The target is a VapC family toxin from a type II toxin-antitoxin system of an unclassified Mesorhizobium, with the sequence: MVDSSVALNWVMPDEDRALTEDLMDIVATTGAVVPALFRIEVGNSLLMGARRKRIEDGYIHEALDLIGQLPLRVDKSGADYIWDTTIDLAAAYGLTLYDATYLESAIRLELPLATLDAGLARAAKLAGVPSPWPQQHV

The starting binder is a 115-residue nanobody (VHH): QVQLVESGGGLVQAGGSLRLSCAASGFTSPIALMAWYRQAPGKEREWVAAIIVSSGSTKYADSVKGRFTISRDNAKNTVYLQMNSLKPEDTAVYYCYVLAEKYYWGQGTQVTVSA

Predicted structure:
């Protein structure tokens, strides 16, 4: 699984790609799984990036097109667990429900979880979910 | 069916060397990454070393840098861990890890380093 922070790192001009460049080779080989909310999170982050002048307004659709070309597939079953397992994980690990959605899918599907969010990365480690590639950024 | 077969563990004196092997078979999906993890009694499983199959890029945990070397035999889908200058704190069960369509764990091989 990859979260929005990793996907945004690949397209944002001001982010250090040394954190995630090797992850692209892994995703190119296996694809990656995302929850249904992934597109909303990515889209919202690009909108906020433009409002904060991190990117030009004209770049929003270019960035979405680049992410849209990645071999991503949606976890179709994840929505069924939101008010059960997912909310329990959010409470147990001090996560937002959005972050817990990634963690629940990774546990259920037996997938590693790639994230640049330190809180989600810590929760994944405590839950026994491996990182696909060692990340030093916590 | 997927199989990961680890070998090469054992008992060694501090300062000694061991070479672990993990033979991967039965995969129908491409393997992206092969790695070694370890788990000491009463501790969390920790990452040790990894290699990306497509690029050959390697990474090591800080605790083993300069002492351990990960390598792969492309022809046999086999990953190795050369462990040199072994210390008592390296004592753990070492697990093979393979990422393809999902992650897979080996059964583990015991490494014991005596003082």
């Amino acid at each position: 699984m990859v979260d929005s922070s990793v996907a945004l790192n690949w397209v944002m001009p001001d982010e250090d790609r040394a954190l995630t460049e090797d992850l692209m080779d892994i995703v190119a080989t296996t694809g990656a799984v995302v929850p249904a909310l992934f597109r909303i999170e990515v889209g919202n982050s690009l909108l906020m990036g433009a409002r904060r002048k991190r990117i030009e307004d004209g770049y929003i659709h270019e960035a979405l097109d680049l992410i849209g070309q990645l071999p991503l597939r949606v976890d179709k079953s994840g929505a069924d667990y939101i008010w059960d397992t997912t909310i329990d994980l959010a409470a147990a690990y001090g996560l937002t429900l959005y972050d817990a959605t990634y963690l629940e899918s990774a546990i259920r599907l037996e997938l590693p979880l790639a994230t640049l969010d330190a809180g989600l990365a810590r929760a994944a480690k405590l839950a026994g979910v491996p990182s696909p590639w060692p990340q030093q950024h916590v | 069916q997927v199989q990961l077969v680890e070998s090469g563990g054992g008992l060694v004196q501090a300062g000694g060397s061991l070479r672990l092997s993990c033979a991967a078979s039965g995969f129908t999906s491409p393997i992206a990454l092969m790695a070694w993890y370890r788990q000491a009694p009463g501790k969390e499983r920790e990452w040790v070393a990894a290699i990306i199959v497509s690029s050959g890029s390697t990474k090591y945990a800080d605790s083993v840098k300069g002492r351990f070397t990960i390598s792969r035999d492309n022809a046999k889908n086999t990953v190795y861990l050369q462990m040199n200058s072994l210390k008592p704190e390296d004592t753990a069960v070492y697990y093979c890890y393979v990422l393809a369509e999902k992650y897979y764990w080996g059964q583990g091989t015991q490494v014991t380093v005596s003082a």

The site combines a helical face of the target, bearing D22, D25, I26, T29 and T30, with two loop segments, E110 to P112 and P130 to Q136. Residues are numbered sequentially along each chain, not by an antibody scheme. All structures and effects on binding come from computational modelling of the interface, and none has been measured.

In the starting design, binder residues L33, A50, I52 and K59 gather around target W133. Binder A32 rests against target I26 and T29, and binder I52 also reaches target D22 and I26. Binder W47 and K59 meet target P134, while the binder's CDR3 covers target E110 to P112 and P130. Each mutant is made from, and compared with, the best design so far, called the incumbent.

The mutant S57M/K59R/A100S comes out ahead of the starting design in the prediction. In CDR2, S57 only grazes target D22 and W133, whereas methionine lies against W133. Binder K59 already contacts W133 and hydrogen bonds to the target backbone at P134. Arginine keeps these interactions and adds a salt bridge to target D22, a hydrogen bond to the W133 backbone and contact with Q135. In CDR3, residue 100 remains at the fringe of target T30. Elsewhere, binder W47 gains contact with target Q135, and the backbone of binder D62 bonds to target Q136. The CDR2 changes offer a plausible explanation, although no substitution is tested alone. All three are carried forward.

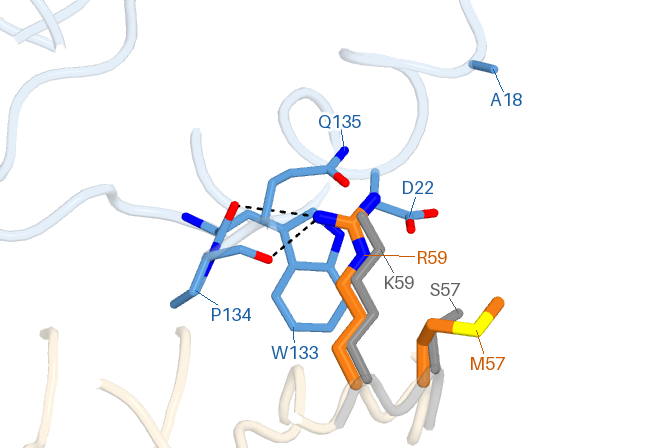
Binder substitutions K59R and S57M are shown near target D22, W133, P134 and Q135, with old side chains in gray, new ones in orange and target residues in blue. Only one of the repeated predictions is pictured each time, with dashes for its possible hydrogen bonds; a bond that most other predictions lack is treated as absent in the text.

With A32Y/R59F/Y97W, predicted affinity falls sharply. The mutant cannot be placed on the target with confidence, so its contacts are unknown. In the incumbent, A32 of CDR1 sits against target I26 and T29, and Y97 of CDR3 against target P130. Larger rings may crowd either spot, and phenylalanine cannot supply the polar interactions of binder R59, but these possible causes cannot be separated.

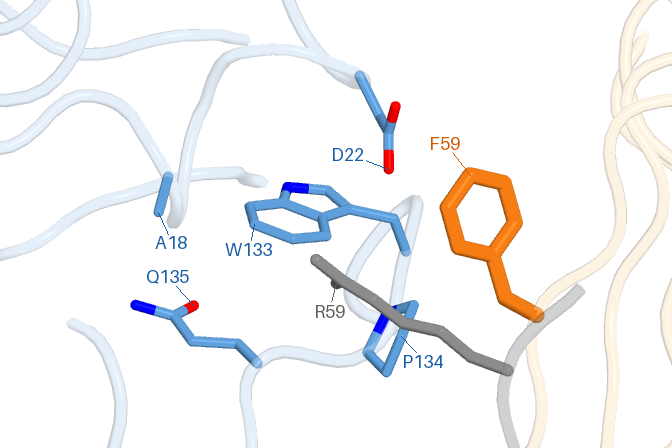
Binder R59F is shown beside target D22, W133, P134 and Q135.

R59V on its own has a strongly negative predicted effect. Valine still touches target W133 and reaches Q136, but the salt bridge to target D22 and the hydrogen bonds to the W133 and P134 backbone disappear. New contacts, including binder A50 with target P134 and binder M57 with target D22, do not compensate. Nonpolar contact therefore seems insufficient at position 59, where a long side chain can donate hydrogen bonds to the target loop.

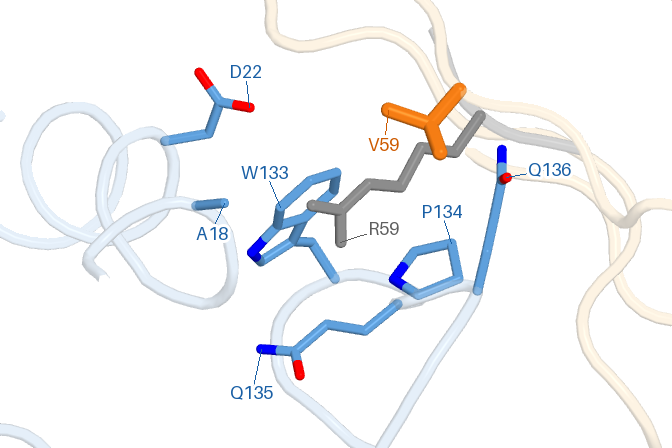
Binder R59V is shown with target D22 and W133 to Q136.

Y103H, in CDR3, is predicted to boost binding. Histidine retains the main-chain hydrogen bond with target E110 and the contacts with E110, L111 and P130, while giving up tyrosine's contact with P112. Farther away, binder L33 and W47 both engage target P132, with W47 bonding to its backbone. Binder W47 and R59 let go of target Q135, and R59 loses its bond to the W133 backbone. The smaller ring may let the nanobody settle differently against the two loops. This mutant becomes the incumbent.

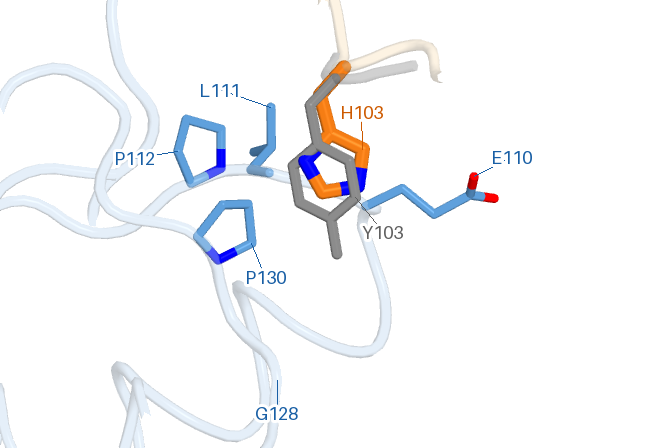
Binder Y103H is shown among target E110, L111, P112 and P130.

At the same position, H103F comes out behind in the prediction. Phenylalanine keeps the main-chain bond with target E110 and restores much of the tyrosine pattern, regaining target P112 while binder L33 and W47 lose target P132. Since both six-membered rings trail histidine, removal of the tyrosine hydroxyl is unlikely to explain the earlier gain. The smaller size or the polar ring of histidine is a better candidate, and H103 stays.

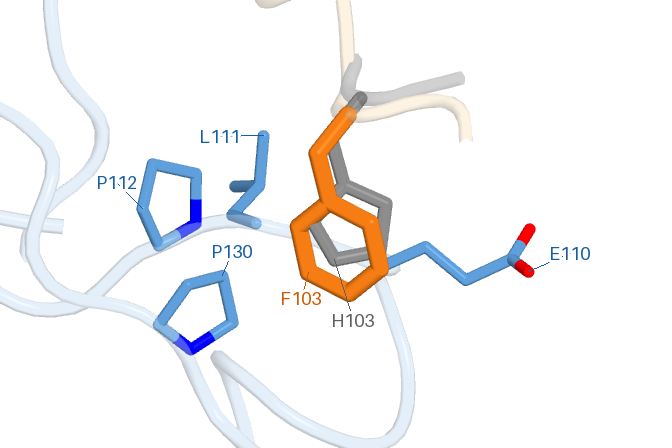
Binder H103F is shown with target E110, L111, P112 and P130.

A50Y/S54R/L99Q is predicted to diminish binding greatly, and the modelling yields no reliable complex. In the incumbent's CDR2, A50 lies against target W133 and S54 skims target D25 and T29, while L99 in CDR3 contacts target P112. Tyrosine might take up room needed by the target tryptophan, and glutamine would put a polar group into a nonpolar contact. Any of the substitutions could contribute.

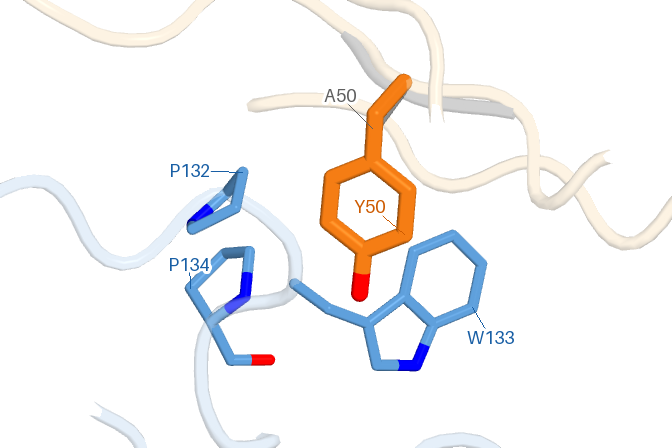
Binder A50Y is laid onto the incumbent's pose beside target P132, W133 and P134.

Predicted affinity also falls steeply with I52P, for which no dependable binding position emerges. The isoleucine in CDR2 spans two parts of the site, touching target D22 and I26 on the helix and W133 on the loop. Proline has less reach and restricts the backbone, so it may both remove this bridge and distort CDR2.

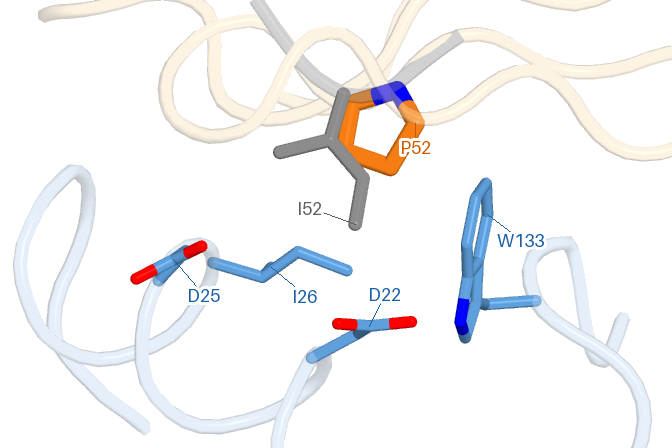
Binder I52P is overlaid on the incumbent's pose with target D22, D25, I26 and W133.

A32P, in CDR1, comes out far behind in the prediction. Where alanine fits against target I26 and T29, proline meets T30 instead. Binder Y37 picks up target P130 and the S131 backbone, but binder L33 loses target P132, and binder W47 and R59 lose their hydrogen bonds to the target backbone at P132 and P134. A change against the helix thus appears to shift the binder enough to disturb its hold on the loop.

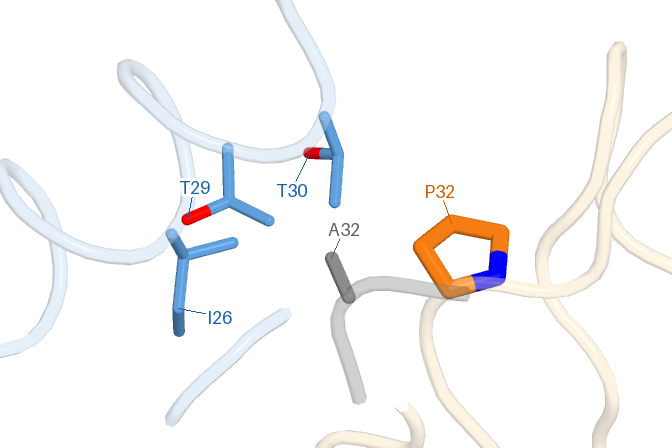
Binder A32P is shown facing target I26, T29 and T30.

The predicted effect of A32V is strongly negative as well, and the mutant's placement is uncertain. Valine is nonpolar like alanine and lacks the ring constraint of proline, yet it does not serve as a replacement. The likely reading is that the space against target I26 and T29 admits a methyl group and little more.

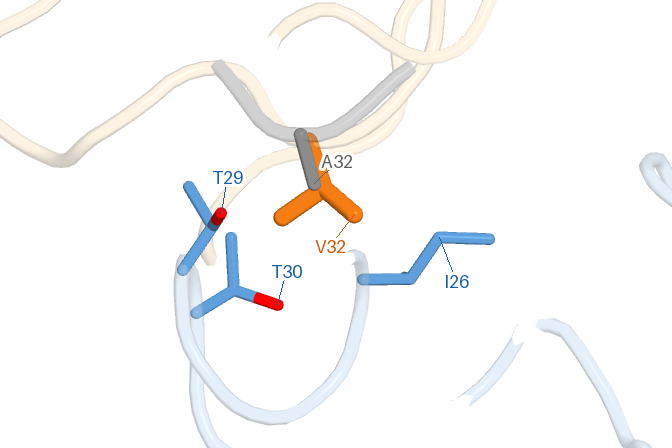
Binder A32V is laid onto the incumbent's pose next to target I26, T29 and T30.

R59S is predicted to diminish binding severely, leaving no trustworthy model of the complex. Serine can form hydrogen bonds, but it is probably too short to reach the target P134 backbone or cover W133 as arginine does, and it has no charge to pair with target D22. Together with valine, it suggests that this position needs length as well as polarity.

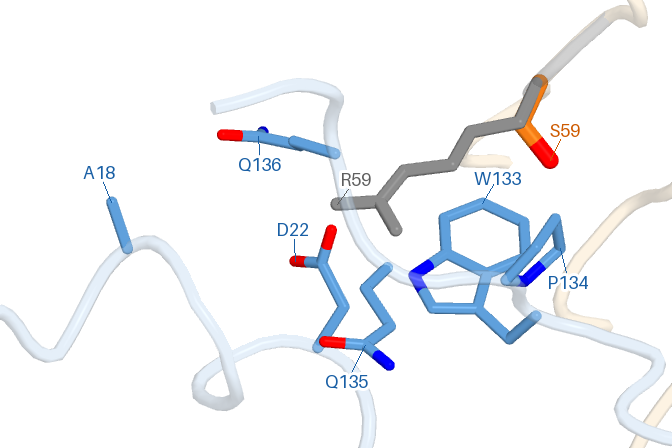
Binder R59S is overlaid on the incumbent's pose with target D22 and W133 to Q136.

T58I, in CDR2, leaves predicted affinity about unchanged and is not adopted. Both threonine and isoleucine make only glancing contact with target W133, so the added hydrophobicity probably has little to act on. Small gains elsewhere, such as binder Y37 against target P130, accompany the loss of target P132 by binder L33 and W47. That loss carries no net penalty here, which cautions against explaining the histidine preference at binder position 103 by those contacts alone.

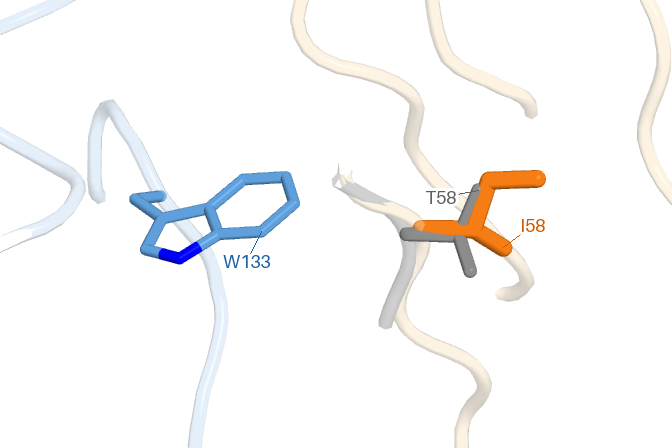
Binder T58I is shown near target W133.

S54G comes out level with the incumbent in the prediction. Serine merely brushes target D25 and T29, and glycine makes no lasting contact at all. This side chain at the rim of the interface seems to contribute little, and the incumbent keeps S54.

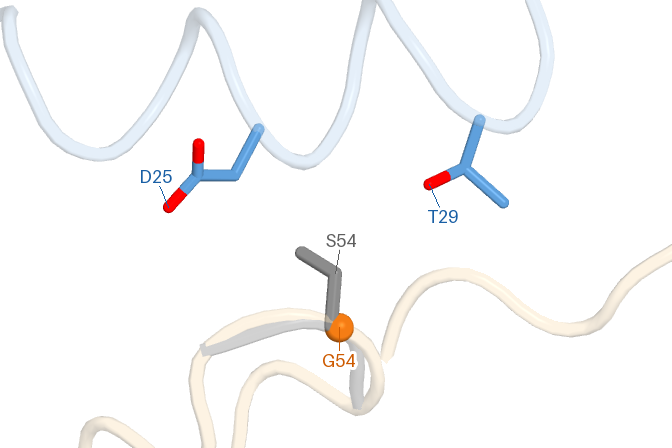
Binder S54G is shown with target D25 and T29.

With L33M, in CDR1, predicted affinity rises. Methionine preserves leucine's contacts with target P132 and W133 and extends to I26. Its longer, unbranched side chain plausibly fills the nonpolar space between the target's helix and loop. Binder W47 trades target P132 for Q135, while binder R59 regains target Q135 and its bond to the W133 backbone but loses the salt bridge to D22. That salt bridge therefore appears dispensable. M33 is carried forward in the new incumbent.

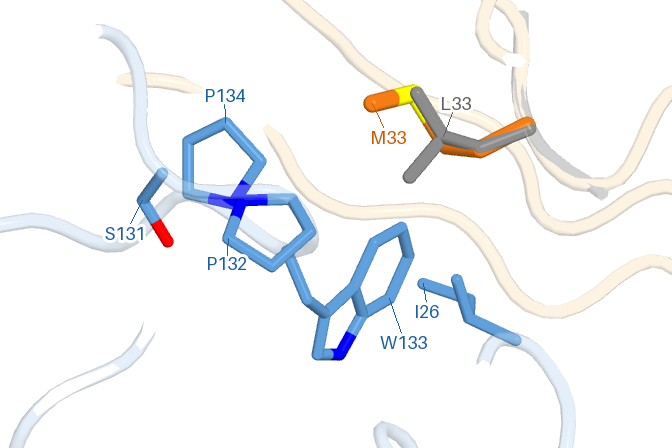
Binder L33M is shown with target I26 and S131 to P134.

L99W has a large negative predicted effect, and no convincing arrangement of the two proteins is found. In the incumbent, this CDR3 leucine contacts target P112 and P132, linking the two loops. Aromatic rings often stack well on proline, but here the indole is probably too bulky for the available space.

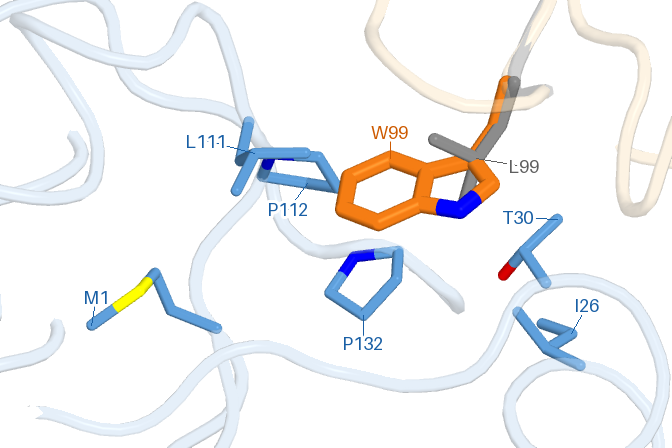
Binder L99W is laid onto the incumbent's pose among target I26, T30, L111, P112 and P132.

A32E falls far behind in the prediction, without a reliable bound structure. Glutamate brings bulk and charge to the spot where alanine meets target I26 and T29, on a helix that already carries the acidic D22 and D25. Repulsion may play a part, but the uncharged proline and valine also fare poorly, so a tight fit is the simpler common explanation.

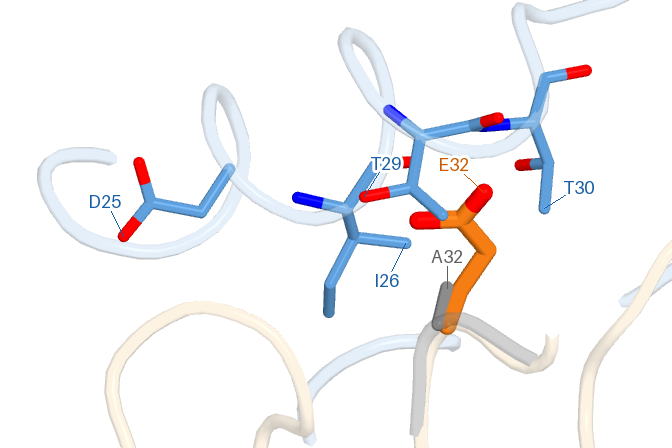
Binder A32E is overlaid on the incumbent's pose beside target D25, I26, T29 and T30.

The predicted effect of S54T is neutral, and the incumbent stands. Threonine stays at the edge of target D25 and T29, just as serine does. Neither removing this side chain nor adding a methyl group makes an appreciable difference, as would be expected of a peripheral position.

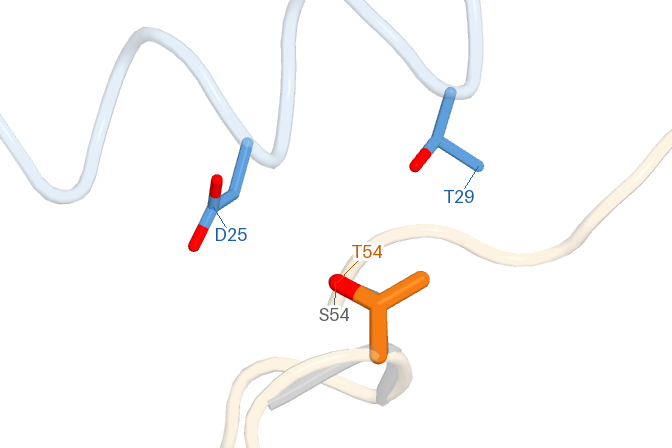
Binder S54T is shown near target D25 and T29.

S54D/M57R/Y97F is predicted to diminish binding markedly, and its contacts cannot be assigned with confidence. Aspartate would bring a negative charge near target D25, arginine replaces the methionine lying against target W133, and phenylalanine removes the hydroxyl from the ring that meets target P130. None is isolated, and the tolerance of binder position 54 for small neutral residues need not extend to an acid.

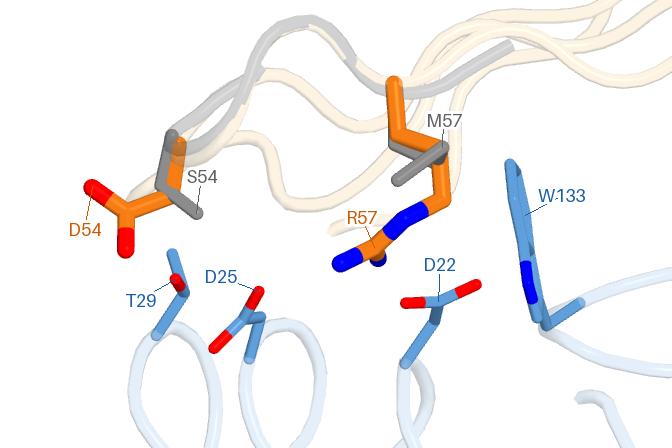
Binder M57R and S54D are laid onto the incumbent's pose with target D22, D25, T29 and W133.

For A50Y/S54G/T58F, predicted affinity falls a long way, and the bound position is again unresolved. S54G was neutral alone in an earlier incumbent, so suspicion rests on the new aromatic rings. Both mutants containing A50Y do badly, consistent with crowding where alanine meets target W133. However, phenylalanine in place of binder T58, which hardly reaches that tryptophan, is not tested separately and may also matter.

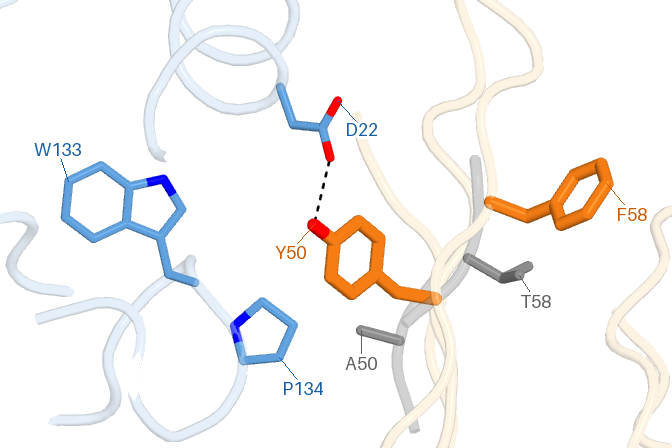
Binder A50Y and T58F are shown with target D22, W133 and P134.

The best design overall carries L33M/S57M/K59R/A100S/Y103H. It has a confidently modelled interface and comes out far ahead of the starting nanobody in the prediction.

Its sequence is: QVQLVESGGGLVQAGGSLRLSCAASGFTSPIAMMAWYRQAPGKEREWVAAIIVSSGMTRYADSVKGRFTISRDNAKNTVYLQMNSLKPEDTAVYYCYVLSEKHYWGQGTQVTVSA

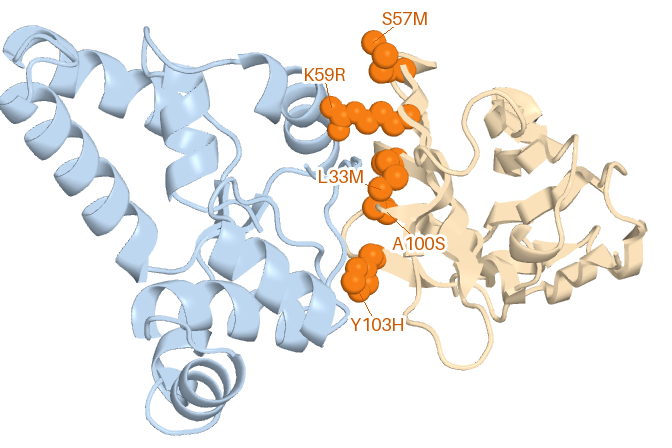
The whole final complex is shown with the target in pale blue, the binder in pale orange and the side chains that differ from the start as orange spheres.

Against this target, the predictions favor a binder that encloses target W133 in closely fitting, mostly nonpolar side chains and connects it to the helix at I26. Binder M33 and I52 span these two target residues, with A50 and M57 completing the surroundings of the tryptophan. Binder position 59 calls for a long hydrogen-bond donor such as arginine, able to lie along target W133 and bond to the loop backbone. Position 32 does best as alanine against the helix. In CDR3, the predictions favor leucine at 99, between target P112 and P132, and histidine over tyrosine or phenylalanine at 103, whose main chain bonds to target E110. The final model also pairs binder K102 with target E110 and sets binder Y97 against target P130, although neither is tested alone.

The changes to avoid in the binder are larger side chains or proline at 32, proline at 52, short side chains at 59 and tryptophan at 99, with weaker evidence against tyrosine at 50. Modest uncharged substitutions at the peripheral positions 54 and 58 are tolerated but bring no predicted gain.